# Antibody Fv mutations at the interface with a DUF937 protein

## The starting design

The starting design is an antibody Fv that sits across a loop and nearby helices of a DUF937 domain-containing protein from an Actinomycetes bacterium. The structures and every shift in binding described here come from computation, not experiment.

Target: MSAIDEVKQLIRDRDLSGITQKFRESGLDEQVSSWISKGENLPVVGDQIEKALGNDVVSGIAAKLGITTSQAADEIAQAVPEVVDELTPDGELPRTAS

Starting design: VH: QVQLQESGPGLVKPSETLSLTCTVSGGSISSDTNFWGWIRQPPGKGLEWIGSIYYSEITKYNPSLKSRVTISVDTSKNQFSLKMNSMTAADTAVYYCARPNFSFDNPKSPNFRSSFLYWGQGTLVTVSS VL: QSALTQPPSVSGAPGQRVAISCTGSSANIGRKSDVHWYQQLPRTAPKLLIYGDDERPSGVPDRFSGSQSGTSASLVITGLQPEDEADYFCQSYDKSRKINVFGTGTKVTVL

Here is the predicted structure of the unmutated complex.
């Protein structure tokens, strides 16, 4: 099981727009916009992941991966831009049907 | 008026380390907008991206060069730097520092971090015995 | 050994239209990667001419335009001027290799 798989699962559980909103609210607006739009993705670091997602989410993923919360935050930081980019192939958030 | 200027030696011996500095004037490198690139051009040839550094000091490097490249920032001097180890004749090139386009004027293209708007004048580095 | 291919040269008379192609792959031109264009006058640094496929930075004349379709992009110069004689490079971000890639370059000659 990888950090990429866990990030994909987190997005399935909490919706892409909800997860990206958490990042925006933590001060990562430019980063989120870069992950959604075309071209190069701006990086994030583990401390920013912990701030955006909170300890409960990060420690839960850490337990599933068998690593420390700090290590999980670092791995999630590497995975999140790639997963968001993969889920936004047209350069914008997918429309949610109701 | 943001300006970038490269400085460093024009001649490097084979196997030695290149050290270049880019000095930013007319603006602040400590802005949270945040990435600075190095690009090179062998004489009469095309452009090659070497790497970039972000405000959090995260670096990204061209994998073909990663083992011998270090990019760093010194915000107190308004400078960022390139070190490249183990220089060979194939590394002879004009070296440019560059800054990305930060405009978010167009909602259709809000992010163009991989384009470079501001360039230094370039410095020729020759690798010769 | 650039990932993006351009014709080595194109030419036109003053006032004419020239077009420069930039051909890549799905990893570097298309749905996930925009194309940017640079003009390089002799012995000068490149100047950003077009970004995000078709956007002009402030100060670039509207006779320069860009477009993208499939895994290719095009820079068009209408009303060709003598000062447009330069080298032109495309650039994009390659998502699979995670690098910025430049085109092979095109020399525009004004006849």
């Amino acid at each position: 099981m990888s950090a990429i798989d866990e990030v994909k699962q987190l997005i399935r559980d909490r919706d892409l727009s909800g997860i990206t909103q958490k990042f925006r609210e933590s001060g990562l607006d430019e980063q989120v916009s870069s992950w959604i739009s075309k071209g190069e993705n701006l990086p994030v670091v583990g401390d920013q992941i912990e701030k955006a997602l909170g300890n409960d989410v990060v420690s839960g993923i850490a337990a599933k991966l068998g690593i420390t919360t700090s290590q999980a935050a670092d791995e999630i930081a590497q995975a999140v831009p790639e997963v968001v980019d993969e889920l936004t192939p047209d350069g914008e958030l997918p429309r949610t049907a109701s | 008026q943001v300006q970038l200027q490269e400085s460093g030696p024009g001649l490097v011996k084979p196997s030695e380390t290149l050290s270049l500095t880019c000095t930013v004037s007319g603006g602040s490198i400590s802005s949270d907008t945040n990435f600075w690139g190095w690009i090179r051009q062998p004489p009469g040839k095309g452009l090659e991206w070497i790497g970039s550094i972000y405000y959090s000091e995260i670096t990204k490097y061209n994998p073909s060069l990663k083992s011998r490249v270090t990019i760093s920032v010194d915000t107190s001097k308004n400078q960022f730097s390139l070190k490249m180890n183990s220089m060979t004749a194939a590394d002879t090139a004009v070296y440019y520092c560059a800054r990305p386009n930060f405009s978010f004027d167009n909602p259709k293209s809000p992010n163009f971090r991989s384009s470079f708007l501001y360039w230094g004048q370039g410095t020729l580095v020759t690798v010769s015995s | 050994q650039s990932a993006l291919t351009q014709p080595p040269s194109v030419s036109g008379a003053p006032g004419q239209r020239v077009a420069i192609s930039c051909t890549g792959s799905s990893a570097n031109i298309g749905r996930k990667s925009d194309v940017h264009w640079y003009q390089q006058l002799p012995r000068t640094a490149p100047k950003l001419l077009i970004y995000g496929d078709d956007e002009r930075p402030s100060g670039v004349p509207d006779r320069f335009s860009g477009s993208q379709s499939g895994t290719s992009a095009s820079l068009v110069i209408t009303g060709l001027q003598p000062e447009d004689e330069a080298d032109y490079f495309c650039q994009s971000y390659d998502k699979s290799r995670k690098i910025n890639v430049f085109g092979t370059g095109t020399k525009v000659t004004v006849l």

Antibody residues are marked HC (heavy chain) or LC (light chain) and numbered sequentially along each chain; unmarked residues belong to the target.

HC Phe35, HC Tyr54 and HC Ile58 cover a hydrophobic patch of Leu42, Pro43 and Val45, while HC Lys60 forms a salt bridge with Glu40. Basic LC residues pair with Glu82, Asp85 and Asp90, and LC Asp34 pairs with Lys38.

## The charged LC contacts and the HC loops near Glu30

The first mutant combines HC T33L, HC N111T and LC K95Y. HC Thr33 grazes Glu30, HC Asn111 rests on Ser37, and LC Lys95 bonds to the Gly39 backbone and pairs with Asp85. Predicted affinity decreases, and the starting design is kept. The complex cannot be modelled reliably, so the loss of the lysine's salt bridge is only a possible cause.

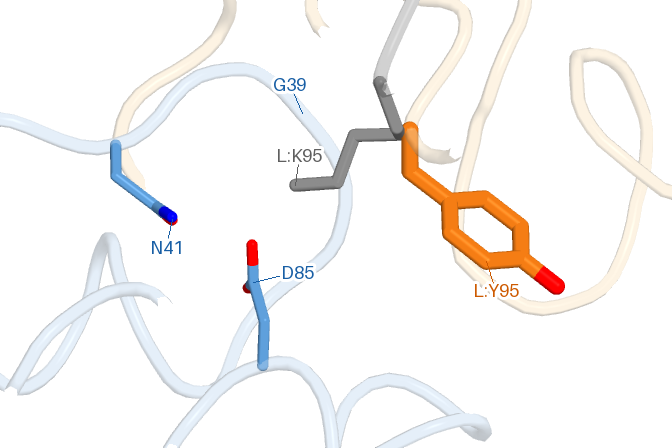
LC K95Y is shown with the old side chain in gray, the new one in orange, and target Gly39, Asn41 and Asp85 in blue. Dashes in these pictures mark polar contacts in a single prediction; the text goes by what most predictions agree on, which may be fewer bonds.

LC D53E lengthens an acidic side chain that only brushes Lys38. Predicted affinity is essentially unchanged, and the mutation is not retained. The glutamate finds no steady partner, and minor packing changes elsewhere run both ways. Keeping the same charge at a marginal contact probably alters little.

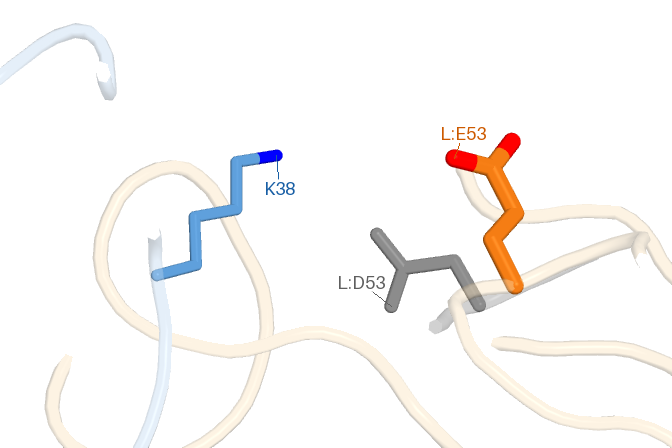
LC D53E is shown beside target Lys38.

HC D32L replaces a CDR-H1 aspartate that has no stable contact with the target. The modelled interaction gets much stronger, making this the best design so far. The HC Leu32 backbone hydrogen-bonds to Gln31, HC Tyr55 meets Gln48, and HC Phe102 replaces HC Phe104 against Glu30, although LC Lys32 loses some contact. A backbone bond does not require leucine, so the benefit may come from removing a negative charge near Asp29 and Glu30 and letting the loop settle.

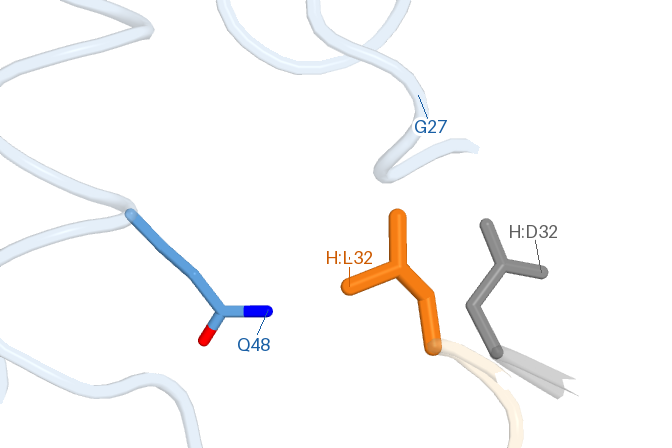
HC D32L is shown with target Gly27 and Gln48, the old binder laid onto the new pose.

On this background, HC F102V, HC S103K and LC R31L alter a ring lying against Glu30, a serine hydrogen-bonded to Glu30, and an arginine paired with Asp90. Predicted affinity decreases sharply, and the set is dropped. No dependable structure emerges. Disturbing both chains' contacts at once may be responsible, but no single mutation can be blamed.

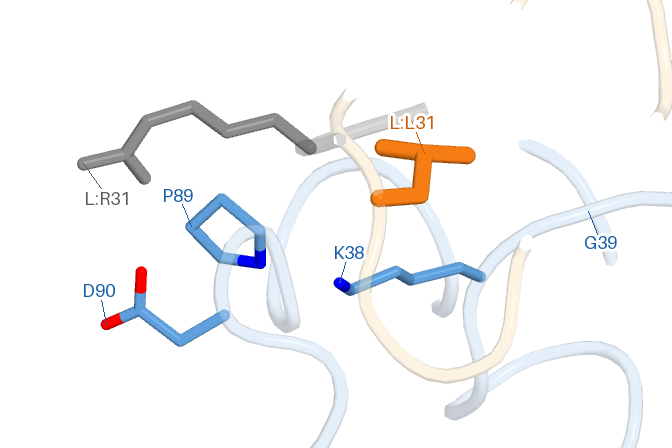
LC R31L is laid onto the earlier design's pose, with target Lys38, Gly39, Pro89 and Asp90.

The next mutant carries HC F35P, HC F102L and LC D34H. The phenylalanines contact Leu42 and Glu30, respectively, and the aspartate forms a salt bridge with Lys38. The modelled interaction becomes far weaker than in the best design so far. Neither new HC residue holds a contact, the HC Leu32 and HC Ser103 hydrogen bonds disappear, and LC His34 touches Lys38 without pairing with it. Both lost packing and lost charge could contribute.

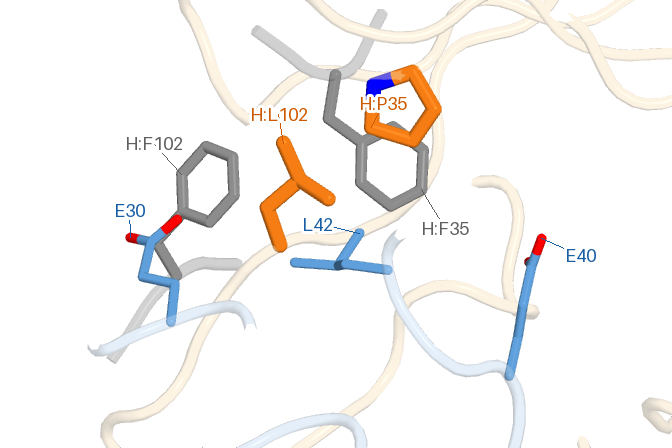
HC F35P and HC F102L are shown with target Glu30, Glu40 and Leu42.

LC D34Q, alone, replaces that same partner of Lys38 with a neutral amide. A large decrease in predicted affinity follows, so the aspartate stays. Glutamine still lies against Lys38, but the salt bridge is gone, as are HC backbone bonds to Glu30 and Gln31. New bonds from LC Lys32 to the target backbone do not compensate, suggesting that negative charge beside Lys38 matters.

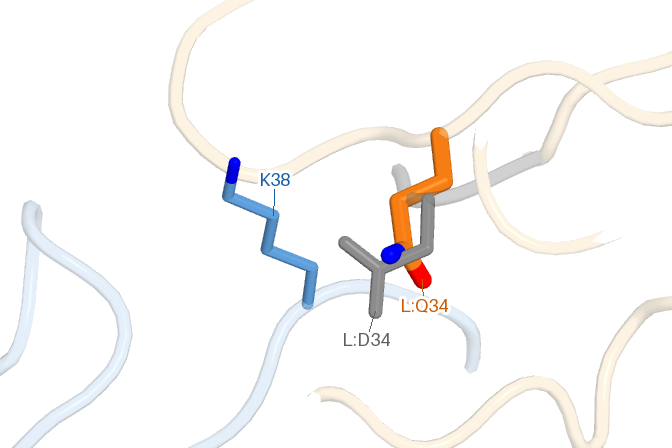
LC D34Q is shown beside target Lys38.

## Around Glu40, Leu42 and Pro43

HC P100K, HC F102Y and HC F112L all fall in CDR-H3. HC Pro100 has no steady contact, HC Phe102 leans on Glu30, and HC Phe112 spans Glu30, Ser33, Ser34 and Leu42. Predicted affinity increases, and all three are carried forward. HC Lys100 forms a salt bridge with Glu40, while HC Tyr102 bonds to the Glu40 backbone and nestles against Ser34, Glu40 and Leu42. HC Leu112 stays on the helix, its backbone bond moving from Ser33 to Ser37. The new polar contacts plausibly outweigh HC Tyr54's release of Glu40 and Leu42, though the contributions cannot be separated.

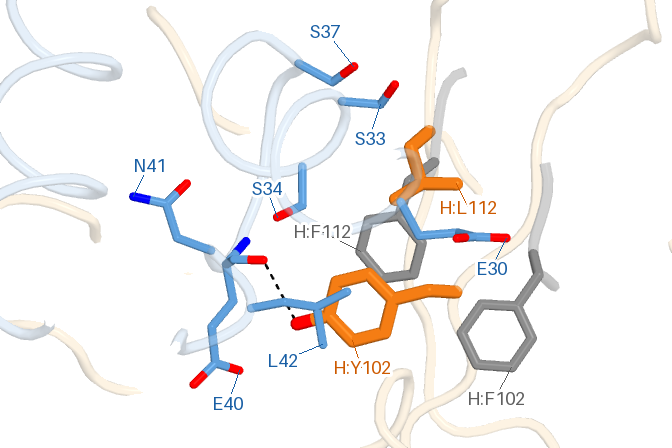
HC F112L and HC F102Y are shown with target Glu30, Ser33, Ser34, Ser37, Glu40 and Leu42.

HC Y54H changes a CDR-H2 ring that now rests only on Pro43. The modelled interaction gets weaker, and tyrosine is retained. Histidine still reaches Pro43, but the bond from HC Leu32 to Gln31 is lost. A smaller, more polar ring may cover the proline less well.

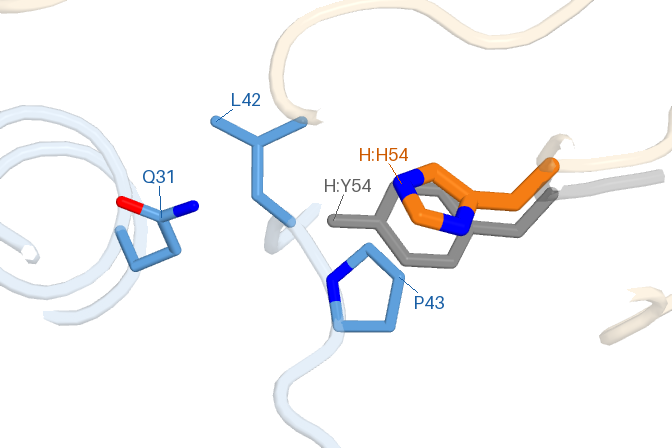
HC Y54H is shown with target Gln31, Leu42 and Pro43.

HC I58L, HC L112I and LC Y93L change residues that lie on Pro43, the helix around Ser33, and Glu40, respectively. Against the best design so far, predicted affinity decreases. Most contacts survive, but HC Ile112 no longer meets Ser34, and HC Pro110 loses its backbone bond to Ser37. Side-chain shape may matter here, although these small differences do not identify a cause.

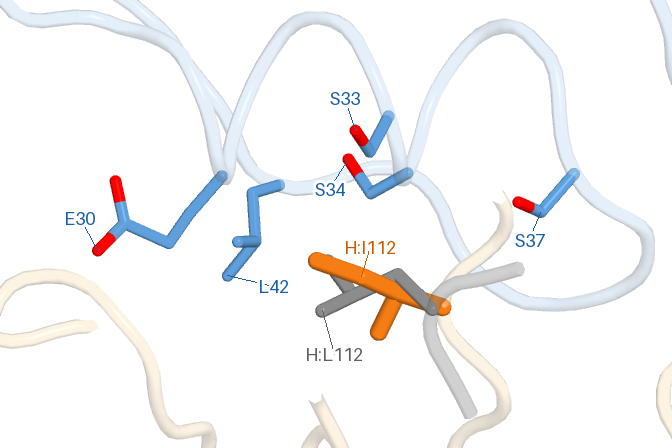
HC L112I is shown with target Glu30, Ser33, Ser34, Ser37 and Leu42.

Another mutant joins HC F35Y, LC S33T and LC Y93H. HC Phe35 covers Glu40, Leu42 and Pro43, LC Ser33 skims Lys38 and Gly39, and LC Tyr93 lies against Glu40. The modelled interaction weakens, and none is kept. HC Tyr35 adds a bond to the Asn41 backbone, but CDR-H3 loses contacts with Glu30, Ser33 and Ser37. The gain on the target's loop may come at the expense of the fit along its helix.

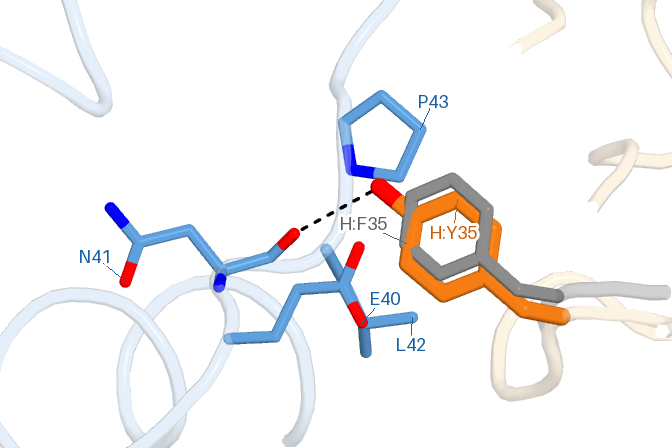
HC F35Y is shown with target Glu40, Asn41, Leu42 and Pro43.

## The Ser33 helix, Lys38 and neighboring surfaces

HC F35L and HC F104Y arrive with LC R31K and LC D34E. HC Phe35 covers Glu40, Leu42 and Pro43, and HC Phe104 rests on Ser33. By now LC Arg31 only grazes Lys38 and Pro89, while LC Asp34 lies against Lys38. The modelled interaction gets stronger, and this becomes the best design so far. HC Tyr104 adds a hydrogen bond to Ser33, HC Leu35 keeps Glu40 and Pro43, and LC Asn100 gains a bond to Glu40. Both LC mutations preserve charge. The added bonds are a plausible explanation, but the gain belongs to the set.

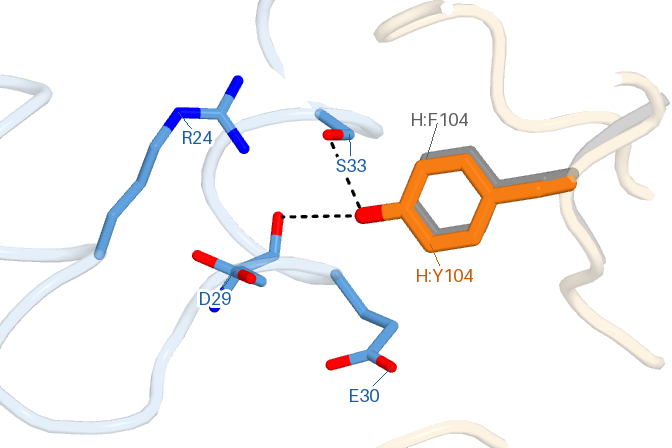
HC F104Y is shown with target Arg24, Asp29, Glu30 and Ser33.

HC S56F, LC G30D and LC K31D replace a serine at the edge of Val45, a glycine whose backbone bonds to Lys38, and a lysine loosely touching Lys38 and the Asp90 loop. Predicted affinity decreases steeply, and the set is discarded. Neither HC Phe56 nor LC Asp30 makes a steady contact, and LC Lys32 loses its bond to the Trp35 backbone. Repulsion from Asp90, or a CDR-L1 conformation that depends on glycine, could account for this.

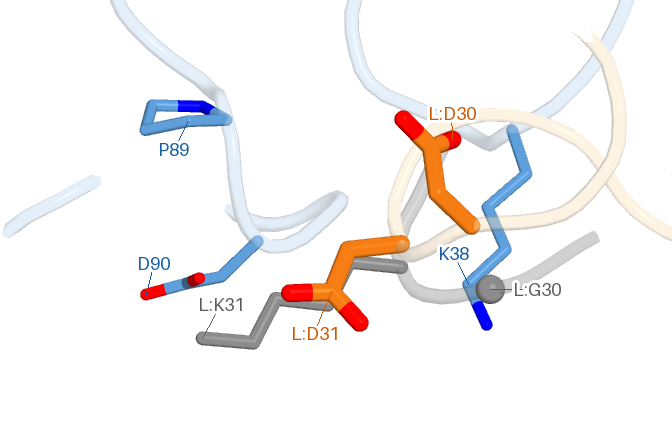
LC K31D and LC G30D are shown with target Lys38, Pro89 and Asp90.

HC Y54H recurs on the current background, where the tyrosine still sits on Pro43. Predicted affinity again decreases, and tyrosine stays. Histidine keeps the contact, but HC Leu35 shifts from Pro43 to Leu42. The same outcome in two backgrounds supports a preference for the larger ring.

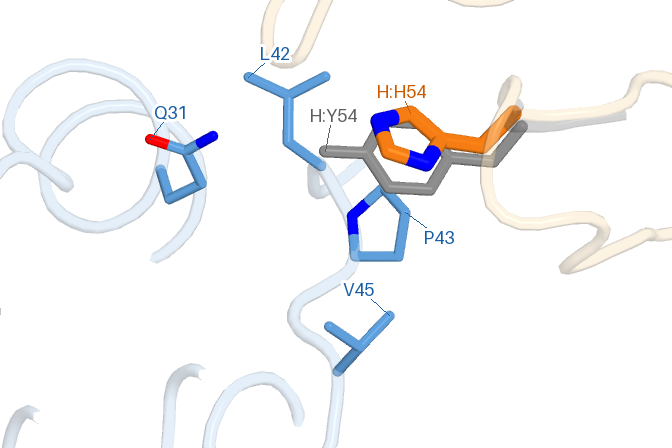
HC Y54H is shown with target Gln31, Leu42, Pro43 and Val45.

## CDR-H1 and the LC face near Glu82 and Asp85

HC N34Q is combined with LC K32F, LC D53T and LC Y93V. HC Asn34 brushes Leu42, LC Asp53 now pairs with Lys38, and LC Tyr93 covers Gly39 and Glu40. LC Lys32 pairs with Asp85 and bonds to the backbones of Trp35, Ile36, Gly39 and Thr88. The modelled interaction gets much weaker, and the mutant, which has no trustworthy pose, is set aside. Phenylalanine cannot replace the lysine's charge or side-chain hydrogen bonds, making it a likely but unproven contributor.

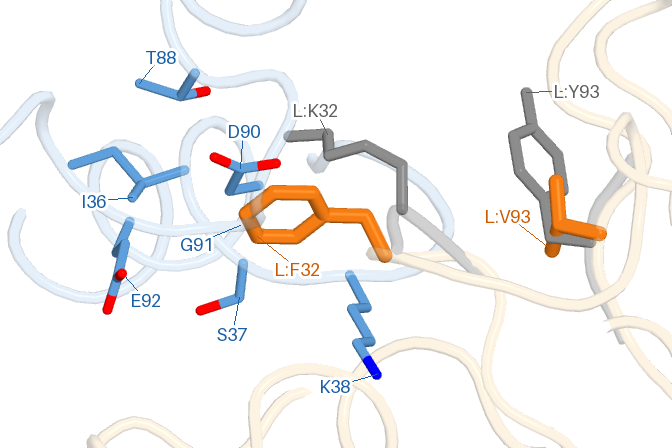
LC K32F and LC Y93V are laid onto the earlier design's pose, with target Ile36, Ser37, Lys38, Thr88 and Asp90.

HC N34H, by itself, changes the asparagine that lightly touches Leu42. Predicted affinity holds about level, and the best design so far is unchanged. Histidine makes the same glancing contact, suggesting that this side chain contributes little to the interface.

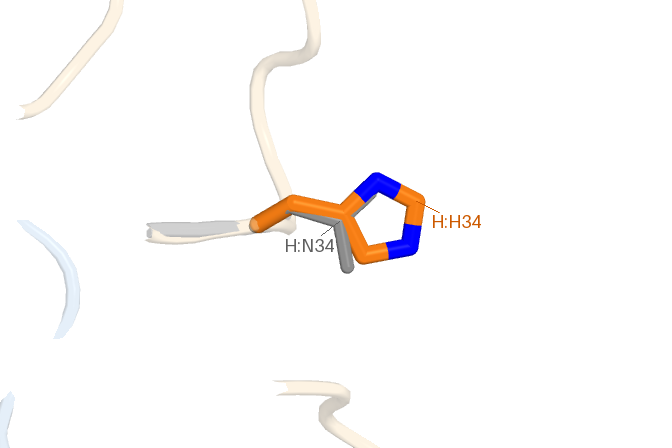
HC N34H is shown with no target residue close enough to be drawn.

HC Y104H accompanies LC K31H, LC K98N and LC N100R. HC Tyr104 bonds to Ser33, LC Lys31 skims the Asp90 loop, LC Lys98 pairs with Glu82, and LC Asn100 bonds to Glu40. Predicted affinity decreases greatly. LC Arg100 forms a salt bridge with Glu40, but the pose shifts, HC His104 leaves Ser33, and LC Asn98 loses Glu82. The new ion pair apparently cannot offset these losses and others in CDR-H1.

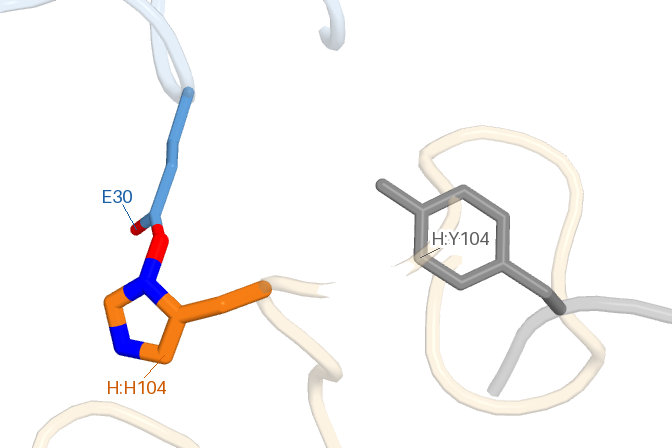
HC Y104H is shown with target Glu30, the old binder laid onto the new pose.

## The interface as a whole

The best design overall carries HC D32L, F35L, P100K, F102Y, F104Y and F112L, together with LC R31K and D34E. Its predicted affinity is far higher than that of the starting design, and its interface is modelled with confidence.

Final design: VH: QVQLQESGPGLVKPSETLSLTCTVSGGSISSLTNLWGWIRQPPGKGLEWIGSIYYSEITKYNPSLKSRVTISVDTSKNQFSLKMNSMTAADTAVYYCARKNYSYDNPKSPNLRSSFLYWGQGTLVTVSS VL: QSALTQPPSVSGAPGQRVAISCTGSSANIGKKSEVHWYQQLPRTAPKLLIYGDDERPSGVPDRFSGSQSGTSASLVITGLQPEDEADYFCQSYDKSRKINVFGTGTKVTVL

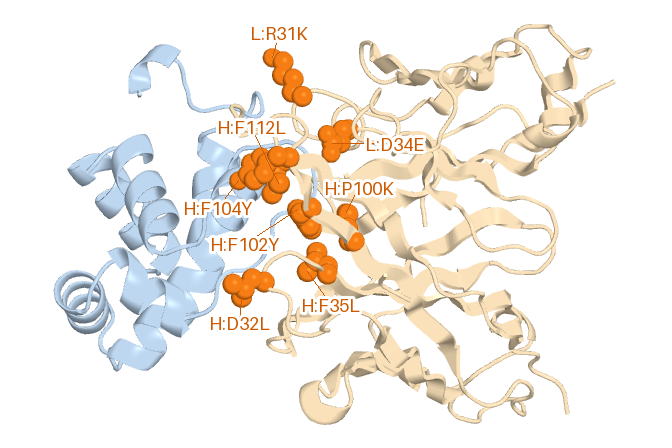
The final complex is shown with the target in pale blue, the binder in pale orange, and side chains that differ from the start as orange spheres.

The predictions favor a binder that meets this largely acidic surface with lysines: HC Lys60 and HC Lys100 at Glu40, LC Lys32 and LC Lys95 at Asp85, and LC Lys98 at Glu82. Lys38 is the exception, and is best matched by acidic residues at LC 34 and LC 53. Pro43 suits nonpolar cover from HC Leu35, HC Tyr54 and HC Ile58. Along the helix from Glu30 to Ser34, the models favor uncharged leucines at HC 32 and HC 112, with tyrosines that both pack and hydrogen-bond at HC 102 and HC 104.

Single mutations give the clearest predicted warnings: avoid aspartate at HC 32, histidine at HC 54, and loss of the negative charge at LC 34. Combined mutants argue, less directly, against acids at LC 30 and LC 31, smaller aliphatic residues at HC 102, replacement of LC Tyr93, and removal of the LC lysines that reach Glu82 and Asp85.